A protein surface made largely of leucine, valine, proline and aromatic rings poses a particular chemical problem. It offers few charges or hydrogen-bonding side chains to steer a partner into place, so a binder has to find a shape that displaces water without crowding its own atoms against the surface. The site studied here, on a metallopeptidase family protein from Actinomycetota, was such a surface, and the binder was a nanobody (VHH). All structures and effects on binding below were computed predictions, not measurements.

Target sequence: MRTEEFEEVIDRVLSELPPWVASLMDNVLIVAMDSPSPEDHKDAGREELLGEYVGVSLPDRAADYWGVLPDEIRLYRLAHLDLGLSRPETEEEIRRTLLHELGHYLGFSERRLHQLGWD

Starting nanobody: QVKLEESGGGSVQTGGSLRLTCAASGRIDSIAVFGWFRQAPGKEREFVSGIIWSIGAAGYADSVKGRFTISRDNAKNTVDLQMNSLKPEDTAIYYCAAAETILGSDSESEFDYWGQGTQVTVSS

Folding the sequences together gives this model.
Amino acid sequence: MRTEEFEEVIDRVLSELPPWVASLMDNVLIVAMDSPSPEDHKDAGREELLGEYVGVSLPDRAADYWGVLPDEIRLYRLAHLDLGLSRPETEEEIRRTLLHELGHYLGFSERRLHQLGWD
Amino acid sequence: QVKLEESGGGSVQTGGSLRLTCAASGRIDSIAVFGWFRQAPGKEREFVSGIIWSIGAAGYADSVKGRFTISRDNAKNTVDLQMNSLKPEDTAIYYCAAAETILGSDSESEFDYWGQGTQVTVSS
Repeated sequence: MRTEEFEEVIDRVLSELPPWVASLMDNVLIVAMDSPSPEDHKDAGREELLGEYVGVSLPDRAADYWGVLPDEIRLYRLAHLDLGLSRPETEEEIRRTLLHELGHYLGFSERRLHQLGWD
Repeated sequence: QVKLEESGGGSVQTGGSLRLTCAASGRIDSIAVFGWFRQAPGKEREFVSGIIWSIGAAGYADSVKGRFTISRDNAKNTVDLQMNSLKPEDTAIYYCAAAETILGSDSESEFDYWGQGTQVTVSS
């Protein structure tokens, strides 16, 4: 799966959100990356990272907080390809990763993410 | 499982304000989203506003943005809709609704629990 195709899957998943929910994401960047940055991940012995949320979740923001750089939801292309799945199965895994990280941005607990099927 | 009851409807002149309250009871811990919908005579039910119960994040249909404010009170298990600068076009039966999921559209089909509705009438 090429980078453009990986990004198309991301866009397709985002289009599934209700418009009013999608508007909550105006201050978050969703970024396709090949792999995690070594500078940002000192725990090199961890299992393969499919995605991550970098920033302050929506519930933790102060009402008068301004001038801050957007948060990022990062999806790691090579980690998804390394799963060794079929194309449809890889697309479903990308969907699950994105919804999971969106859940963190929205401030859902792990229990709530499991209830939503975003784990 | 979850019961919803709307209150606060009534009649008001153009430019007026009303506050609707949705009281929720039952298994509220399973609810992800509360929403307000409305149905004018002879029209389909339409989305007005939604709120994510756990975090209070809210959104609005374009037709009401800037005039309506949705809020929730975790202690009282209520969701309110403050309606300001009301217009005759806002005349409808307003329904509170709840869904256990966020995914899908702002379509009524994504909501499993509904109140009986409260009438709002805005005269010119």

Residues are numbered sequentially along each chain, not by an antibody scheme, and every mutation was in the binder. In the starting model, the binder's Val33 (CDR1), Phe47 (framework) and Ile52 (CDR2) gathered around the target's Trp20. From CDR3, Ile102 lay against the target's Val21, Phe108 and Trp118, and Leu103 against its Leu99 and Trp118. Each variant was built on, and compared with, the best design up to that point, called the working design.

## Variant 1

With Gly50→Tyr, Ser54→Val and Glu100→Trp, interaction with the target was predicted to be strongly disfavoured. The original residues had only grazed the target: Gly50 at Trp20, Ser54 at Phe108, and Glu100 at Arg112 and Leu116. The variant could not be placed reliably, so its contacts were unknown. Light contact need not mean spare room, and the large new rings may not have fitted.

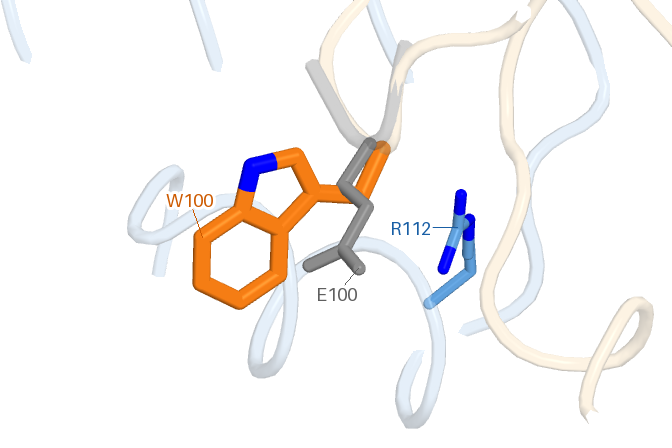
Glu100→Trp near the target's Arg112, overlaid on the earlier pose, with the old side chain gray, the new one orange and target residues blue. Throughout, dashed lines are the polar contacts of just the one model drawn; the description keeps to bonds found in a majority of the models.

## Variant 2

For Gly50→Asp, Gly59→Pro, Ile102→Val and Leu103→Ile, the predicted outcome was a large loss of affinity. No dependable binding arrangement emerged. Both glycines had bordered the target's Trp20, where a charge or a rigid backbone might be unwelcome. The CDR3 mutations looked conservative, but they shortened or reshaped side chains resting on the target's Trp118.

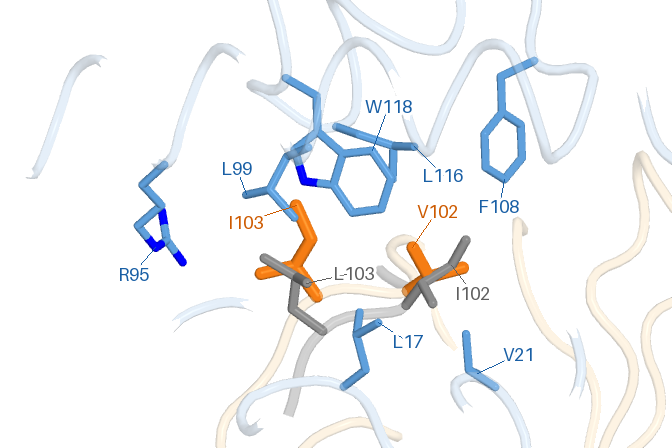
Leu103→Ile and Ile102→Val, overlaid on the earlier pose, by the target's Val21, Leu99, Phe108 and Trp118.

## Variant 3

The computed verdict on Gly50→Ser, Ala58→Val and Leu103→Tyr was much worse binding. Again the model found no convincing complex. The binder's Ala58 had lightly met the target's Trp20 and Leu24, while tyrosine brought a ring and a hydroxyl to leucine's nonpolar seat at 103. Every variant so far had replaced Gly50, which made it a suspect, though it never changed alone.

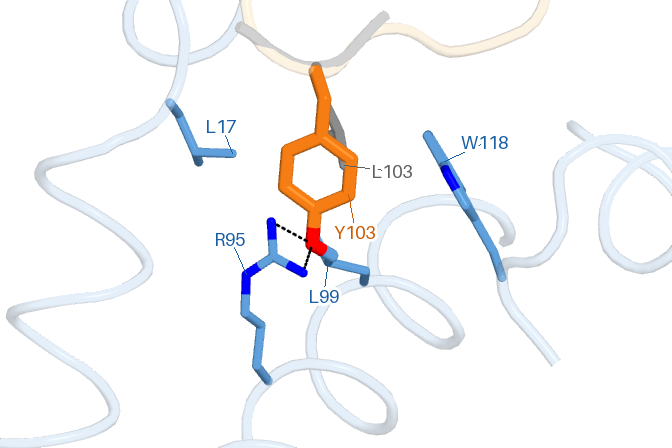
Leu103→Tyr with the target's Leu17, Arg95, Leu99 and Trp118.

## Variant 4

The variant carrying Ala32→Val, Ile55→Leu, Ala57→Leu and Ile102→Leu was expected to bind more tightly than the working design. Where Ala32 had only brushed the target, Val32 sat against its Phe108 and Arg112. Leu102 kept isoleucine's partners and added Trp20. Leu55 stayed on the target's Gly107, exchanging Pro59 and Leu106 for Phe108, and Leu57 remained on Leu24. The binder's Ser30 gained a backbone hydrogen bond to the target's Gln115, while Ile31 lost its bond to Arg112.

Modest nonpolar changes seemed to cover the aromatic patch more fully, although no single mutation could take the credit. All four were carried forward into the new working design.

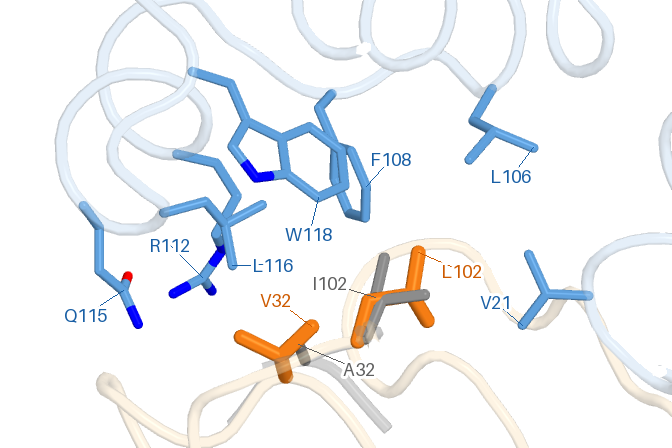
Ile102→Leu and Ala32→Val among the target's Val21, Phe108, Arg112 and Trp118.

## Variant 5

Under Ile52→Glu, Leu102→Gly, Leu103→Asn and Gly104→Arg, the modelled interaction was heavily disfavoured. The binder had no well-defined position on the target. Ile52, Leu102 and Leu103 had together covered the target's Trp20, Phe108 and Trp118, and charged, polar or absent side chains would be poor substitutes on those rings. Arginine also added bulk where Gly104 had skirted the target's Glu16 and Pro18.

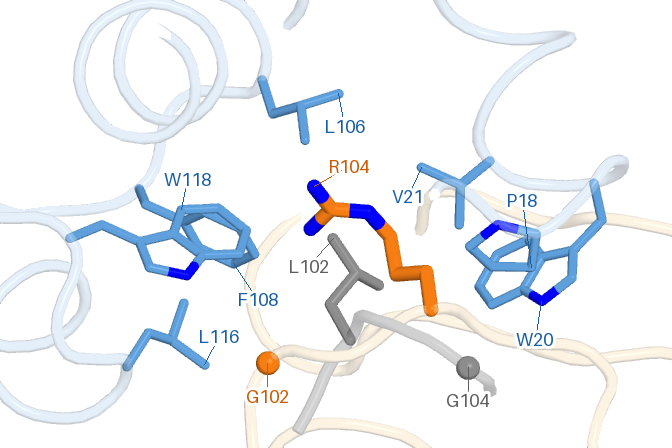
Leu102→Gly and Gly104→Arg, overlaid on the earlier pose, near the target's Pro18, Trp20, Phe108 and Trp118.

## Variant 6

Ile31→Leu, Leu55→Val, Ala58→Thr and Leu103→Pro gave a steep predicted loss of affinity. The complex was too uncertain to inspect. Positions 31 and 58 had made only marginal contact, so the lost leucines were more obvious suspects. Valine has less reach toward the target's Gly107 and Phe108, and proline would both constrain CDR3 and withdraw surface from the target's Leu99 and Trp118.

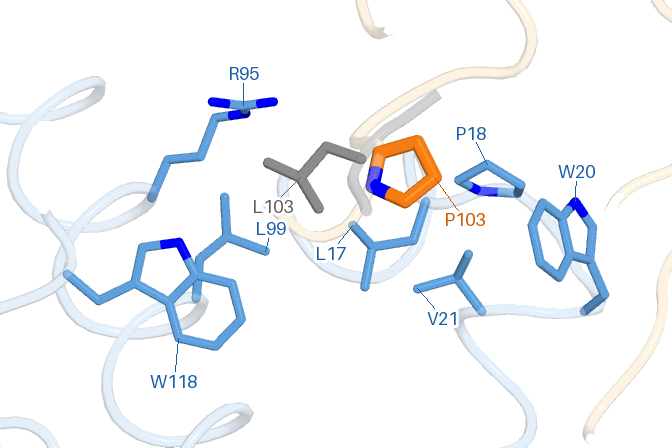
Leu103→Pro amid the target's Leu17, Val21, Leu99 and Trp118.

## Variant 7

For Val33→Thr, Ser54→Gly and Ser105→Pro, the computed verdict was sharply worsened binding. No trustworthy structure resulted. In the working design, Ser105 had hydrogen-bonded to the target's Trp20 through both backbone and side chain, and proline has neither an amide hydrogen nor a hydroxyl. Threonine put a polar group where Val33 had met the same tryptophan. Either could have mattered, as could a more flexible CDR2 with Gly54.

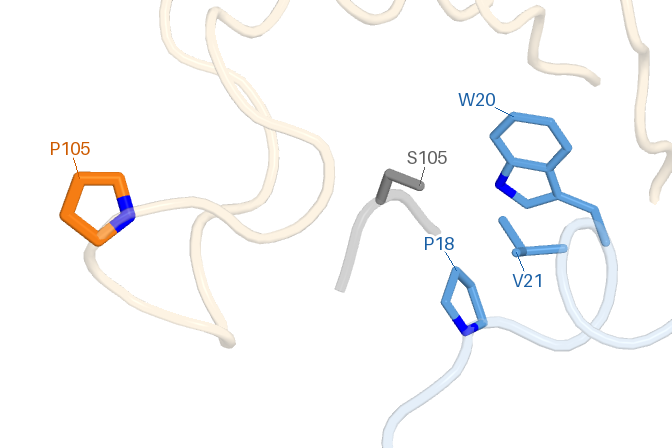
Ser105→Pro, overlaid on the earlier pose, beside the target's Pro18, Trp20 and Val21.

## Variant 8

With Ile51→Val, Leu55→Trp, Ala58→Phe and Ser105→Ile, the nanobody was expected to bind far less tightly than the working design. The model could not settle on a placement. Tryptophan at 55 faced the target's Gly107 and Phe108, and phenylalanine at 58 its Trp20 and Leu24, perhaps with too little room. Isoleucine also removed the hydroxyl at 105. Extra hydrophobic bulk was evidently not enough.

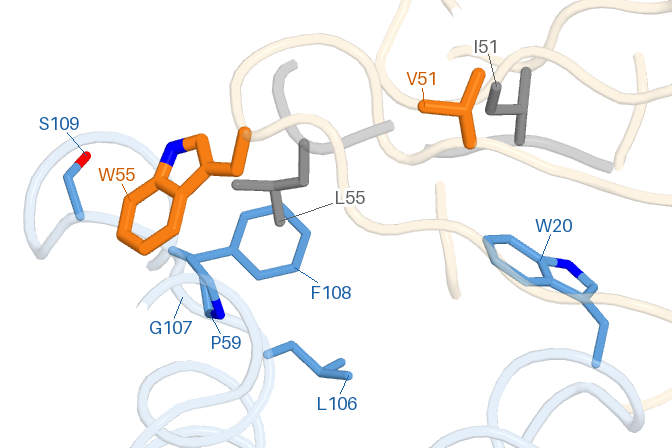
Leu55→Trp and Ile51→Val with the target's Trp20, Leu106, Gly107 and Phe108.

## Variant 9

Under Ser30→Asp, Ala58→Ser and Glu108→Pro, interaction was predicted to be favoured. The mutated residues' own contacts did not explain this. Asp30 kept the backbone hydrogen bond to the target's Gln115, Ser58 still just reached Trp20 and Leu24, and the binder's position 108 stayed without a lasting contact.

Elsewhere, however, Leu55 and Leu57 both settled onto the target's Leu106. The mutations may have helped indirectly by adjusting the loops, with proline perhaps stiffening CDR3. All three were kept in the working design.

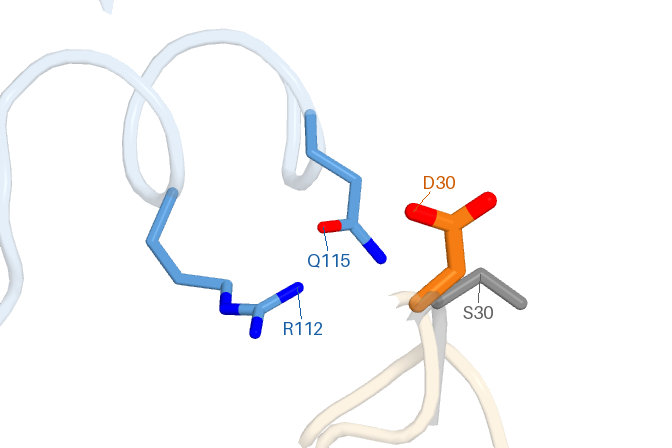
Ser30→Asp beside the target's Arg112 and Gln115.

## Variant 10

The predicted outcome of Ala99→Leu, Ser107→Gly and Phe111→Tyr was a loss of affinity. None of these CDR3 positions had held a steady contact, and afterwards only Tyr111 reached the target, faintly, at Trp20. Meanwhile the binder's Val32 came away from the target's Arg112. This suggested that residues outside the interface helped to position those within it.

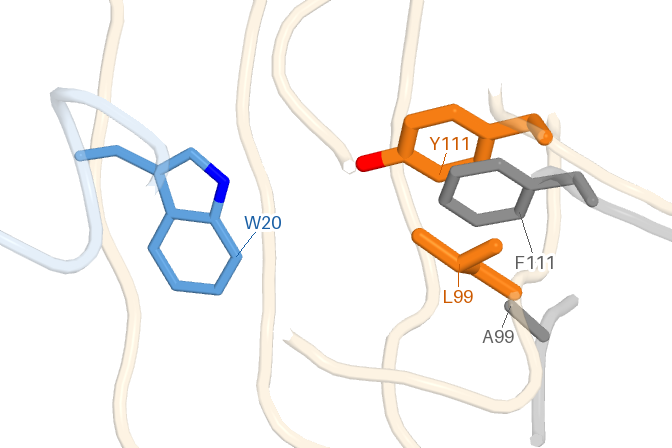
Phe111→Tyr and Ala99→Leu with the target's Trp20.

## Variant 11

The computed verdict on Ala99→Leu, Thr101→Ser and Ser107→Gly was far worse binding. Positions 99 and 107 still made no steady contact, Ser101 lost threonine's light touch on the target's Leu116, and the whole nanobody shifted. Asp30 lost its bond to the target's Gln115, Val32 left Arg112, and Ile52 moved from Phe108 to Leu106. Variants 10 and 11 shared two mutations and both lost the Val32 contact, which implicated that pair without separating its members.

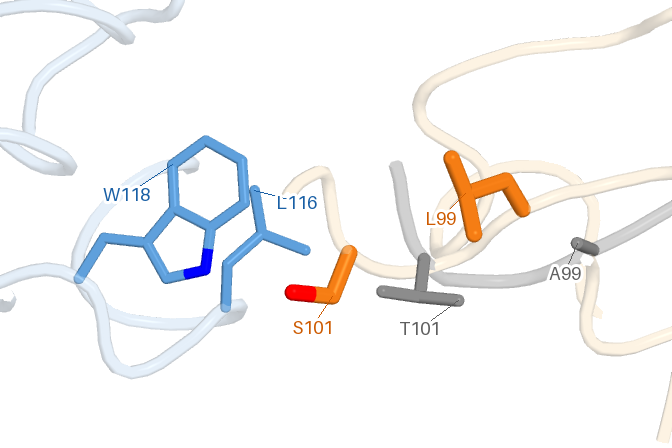
Thr101→Ser and Ala99→Leu with the target's Leu116 and Trp118.

## Variant 12

The variant with Asp30→Ser, Val33→Ile and Thr101→Asp was expected to bind less tightly than the working design. Each new residue kept its predecessor's target partner: Gln115 for position 30, Trp20 for 33 and, marginally, Leu116 for 101. The binder's Leu102, though, lost contact with Trp20. The larger Ile33 may have disturbed the fit around that ring, and a carboxylate may have been a poor neighbour for Leu116.

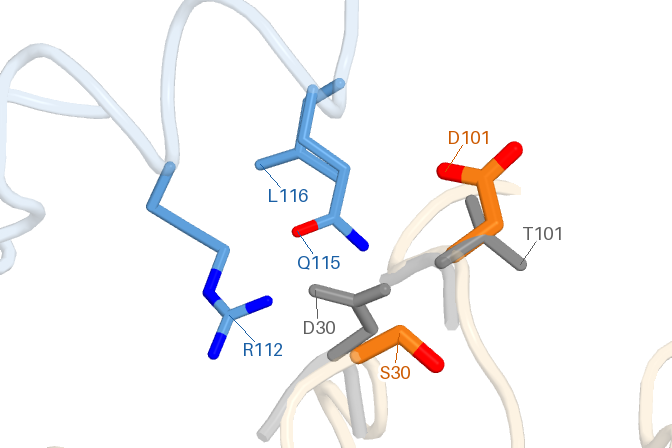
Asp30→Ser and Thr101→Asp near the target's Arg112, Gln115 and Leu116.

## Variant 13

With Leu55→Phe, Leu102→Pro and Asp106→Ser, the modelled interaction was severely disfavoured. No credible docking remained. Leu55 had lain along the target's Leu106, Gly107 and Phe108, Leu102 had bridged its aromatic rings, and the binder's Asp106 had rested on the target's Pro18. Variants with smaller and larger residues at 55 had now both fared poorly, consistent with a need for a particular shape, though other mutations always came along.

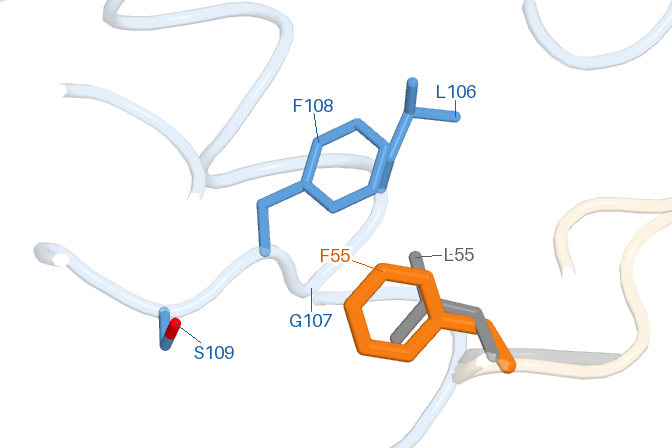
Leu55→Phe, overlaid on the earlier pose, by the target's Leu106, Gly107 and Phe108.

## Variant 14

For Ile31→Leu, Gly50→Arg and Asp106→Met, the prediction was a large drop in affinity. The model gave no reliable geometry. Arginine placed a long, charged side chain where glycine had bordered the target's Trp20, and methionine changed the residue lying on Pro18. With tyrosine, aspartate, serine and arginine all appearing in poor variants, position 50 may have had no room for any side chain.

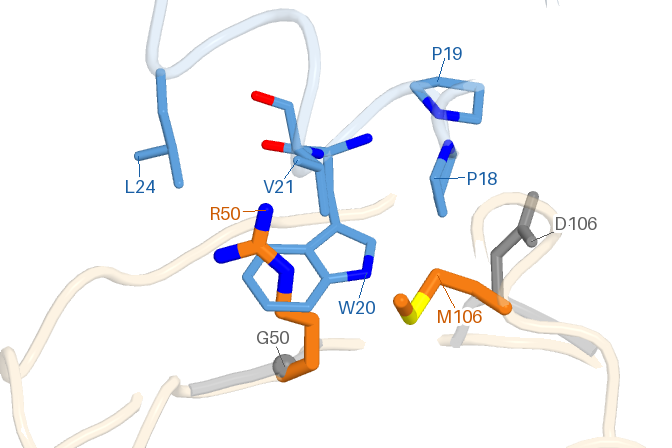
Asp106→Met and Gly50→Arg, overlaid on the earlier pose, near the target's Pro18, Trp20 and Leu24.

## Variant 15

The computed verdict for Ile51→Val, Ser54→Asp, Leu57→Gln and Gly59→Ser was much poorer binding. Yet polar contacts appeared. Asp54 met the target's Phe108 and formed a salt bridge with Arg112, Ser59 hydrogen-bonded to Ser23 and the backbone of Trp20, and Ile31 regained its backbone bond to Arg112.

Against this, Gln57 kept the target's Leu24 but lost Leu58 and Leu106, and Val51 no longer brushed Trp20. The binder's Ser105 lost its bond to Trp20, and Asp106 left Pro18. Polar groups must shed water to pair up, and the new bonds apparently did not repay what was lost.

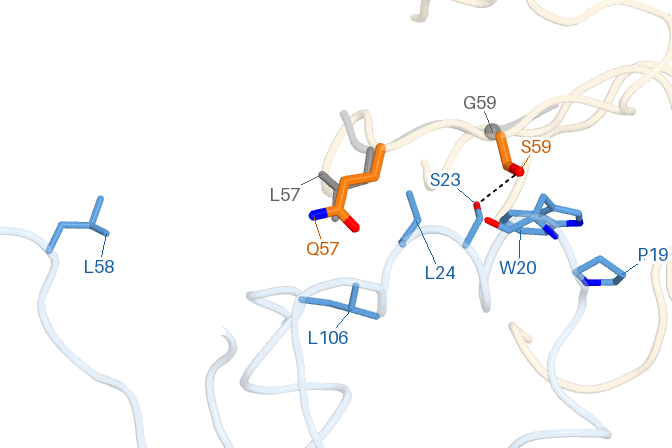
Leu57→Gln and Gly59→Ser with the target's Trp20, Ser23, Leu24, Leu58 and Leu106.

## Variant 16

With Leu57→Ile, Ser58→Asn and Ser105→Arg, the nanobody was expected to bind much less tightly than the working design. Ile57 lay on the target's Trp20 and Leu24, giving up Leu58 and Leu106, while Asn58 grazed only Trp20. Arg105 traded the hydrogen bond to Trp20 for bonds to the target's backbone at Ser15 and Glu16.

The binder's Leu102 exchanged Trp20 for Pro18, and Val32 and Leu103 picked up the target's Leu116 and Leu17, respectively. As in variant 15, new contacts did not seem to compensate for losing those made by Leu57 and Ser105.

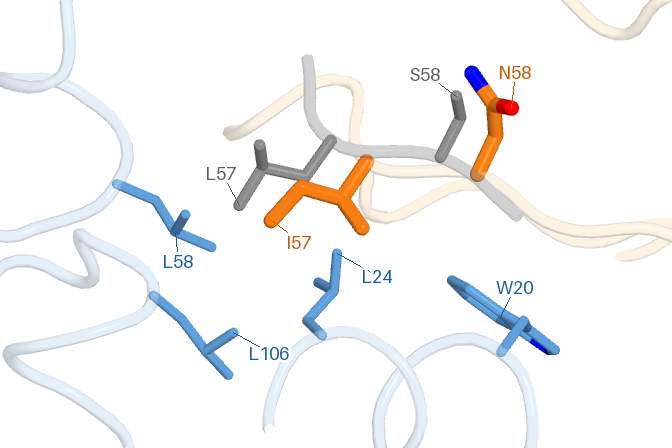
Leu57→Ile and Ser58→Asn with the target's Trp20, Leu24, Leu58 and Leu106.

## Variant 17

Under Asp30→Ser, Ser58→Met, Thr101→Pro and Ser105→Asp, interaction was predicted to be strongly disfavoured. The binder's placement was unresolved. Serine at 30 had supported the bond to the target's Gln115 before, so suspicion fell more on added bulk at 58, a constrained backbone at 101, or a charge replacing the hydroxyl that had bonded to the target's Trp20.

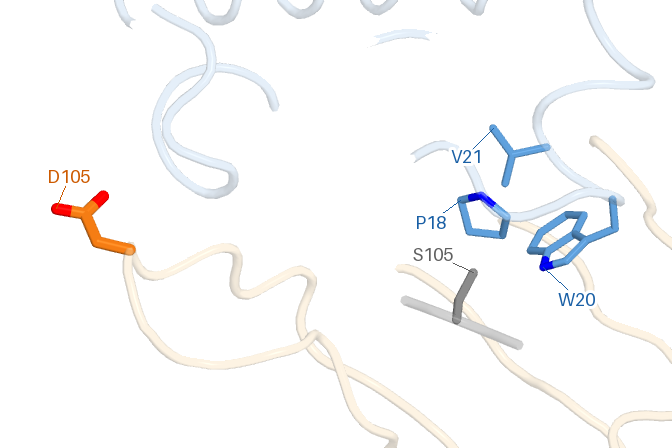
Ser105→Asp, overlaid on the earlier pose, next to the target's Pro18, Trp20 and Val21.

## Variant 18

Ile31→Leu, Leu57→Tyr, Leu102→Phe and Leu103→Phe brought a large predicted loss of affinity. No persuasive complex was found. Aromatic residues had replaced leucines lying on the target's Leu24, Leu58 and Leu106 and around its Trp118. Flat, rigid rings may have been unable to follow contours that branched side chains had fitted.

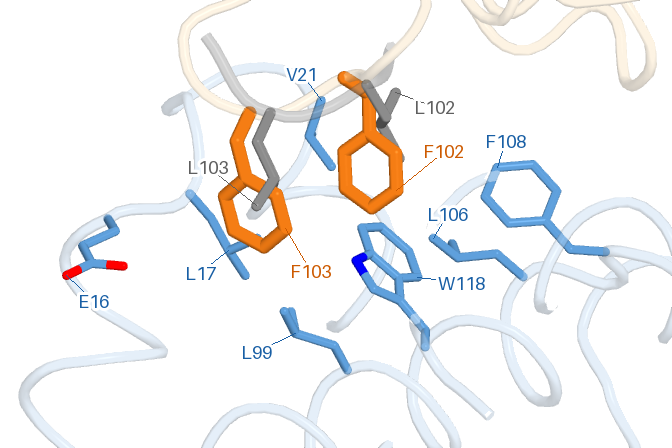
Leu102→Phe and Leu103→Phe among the target's Val21, Leu99, Phe108 and Trp118.

## What the target asked of a binder

The best design overall was variant 9, which combined Ser30→Asp, Ala32→Val, Ile55→Leu, Ala57→Leu, Ala58→Ser, Ile102→Leu and Glu108→Pro. It was predicted to bind far better than the starting nanobody, with a confidently modelled interface.

Final nanobody: QVKLEESGGGSVQTGGSLRLTCAASGRIDDIVVFGWFRQAPGKEREFVSGIIWSLGLSGYADSVKGRFTISRDNAKNTVDLQMNSLKPEDTAIYYCAAAETLLGSDSPSEFDYWGQGTQVTVSS

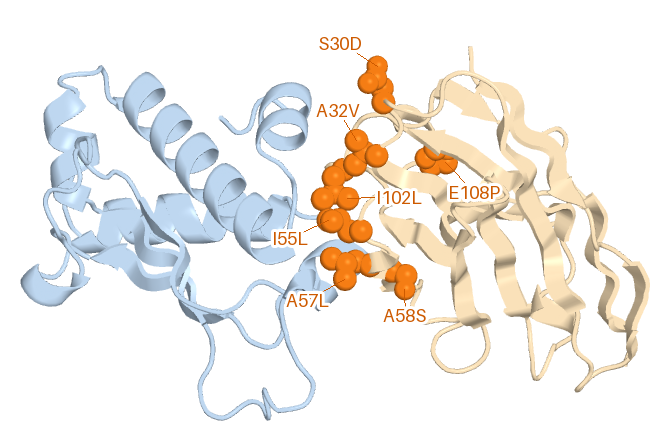
The final complex, with the target pale blue, the binder pale orange and side chains that differ from the start as orange spheres.

The predictions favoured medium-sized aliphatic side chains fitted around the target's aromatic rings. The binder's Val33, Phe47, Ile52 and Leu102 surrounded the target's Trp20, while Val32, Ile52, Leu55 and Leu102 covered its Phe108. Leu102 and Leu103 shared the target's Trp118, and Leu55 and Leu57 its Leu106, with Leu57 extending to Leu24 and Leu58. A few other contacts completed the fit: the binder's small, polar Ser105 hydrogen-bonded to the target's Trp20, Asp106 rested on Pro18, and Asp29 and Asp30 made backbone hydrogen bonds to Arg112 and Gln115.

The predictions also favoured keeping glycine at binder position 50, a small residue at 58, and Ala99 and Ser107 in CDR3. They argued against aromatic, polar or shortened replacements for the leucines at 55, 57, 102 and 103, against replacing Ser105, and against trading nonpolar coverage for extra hydrogen bonds. Because mutations always came in groups, each preference remained an inference from the overall pattern.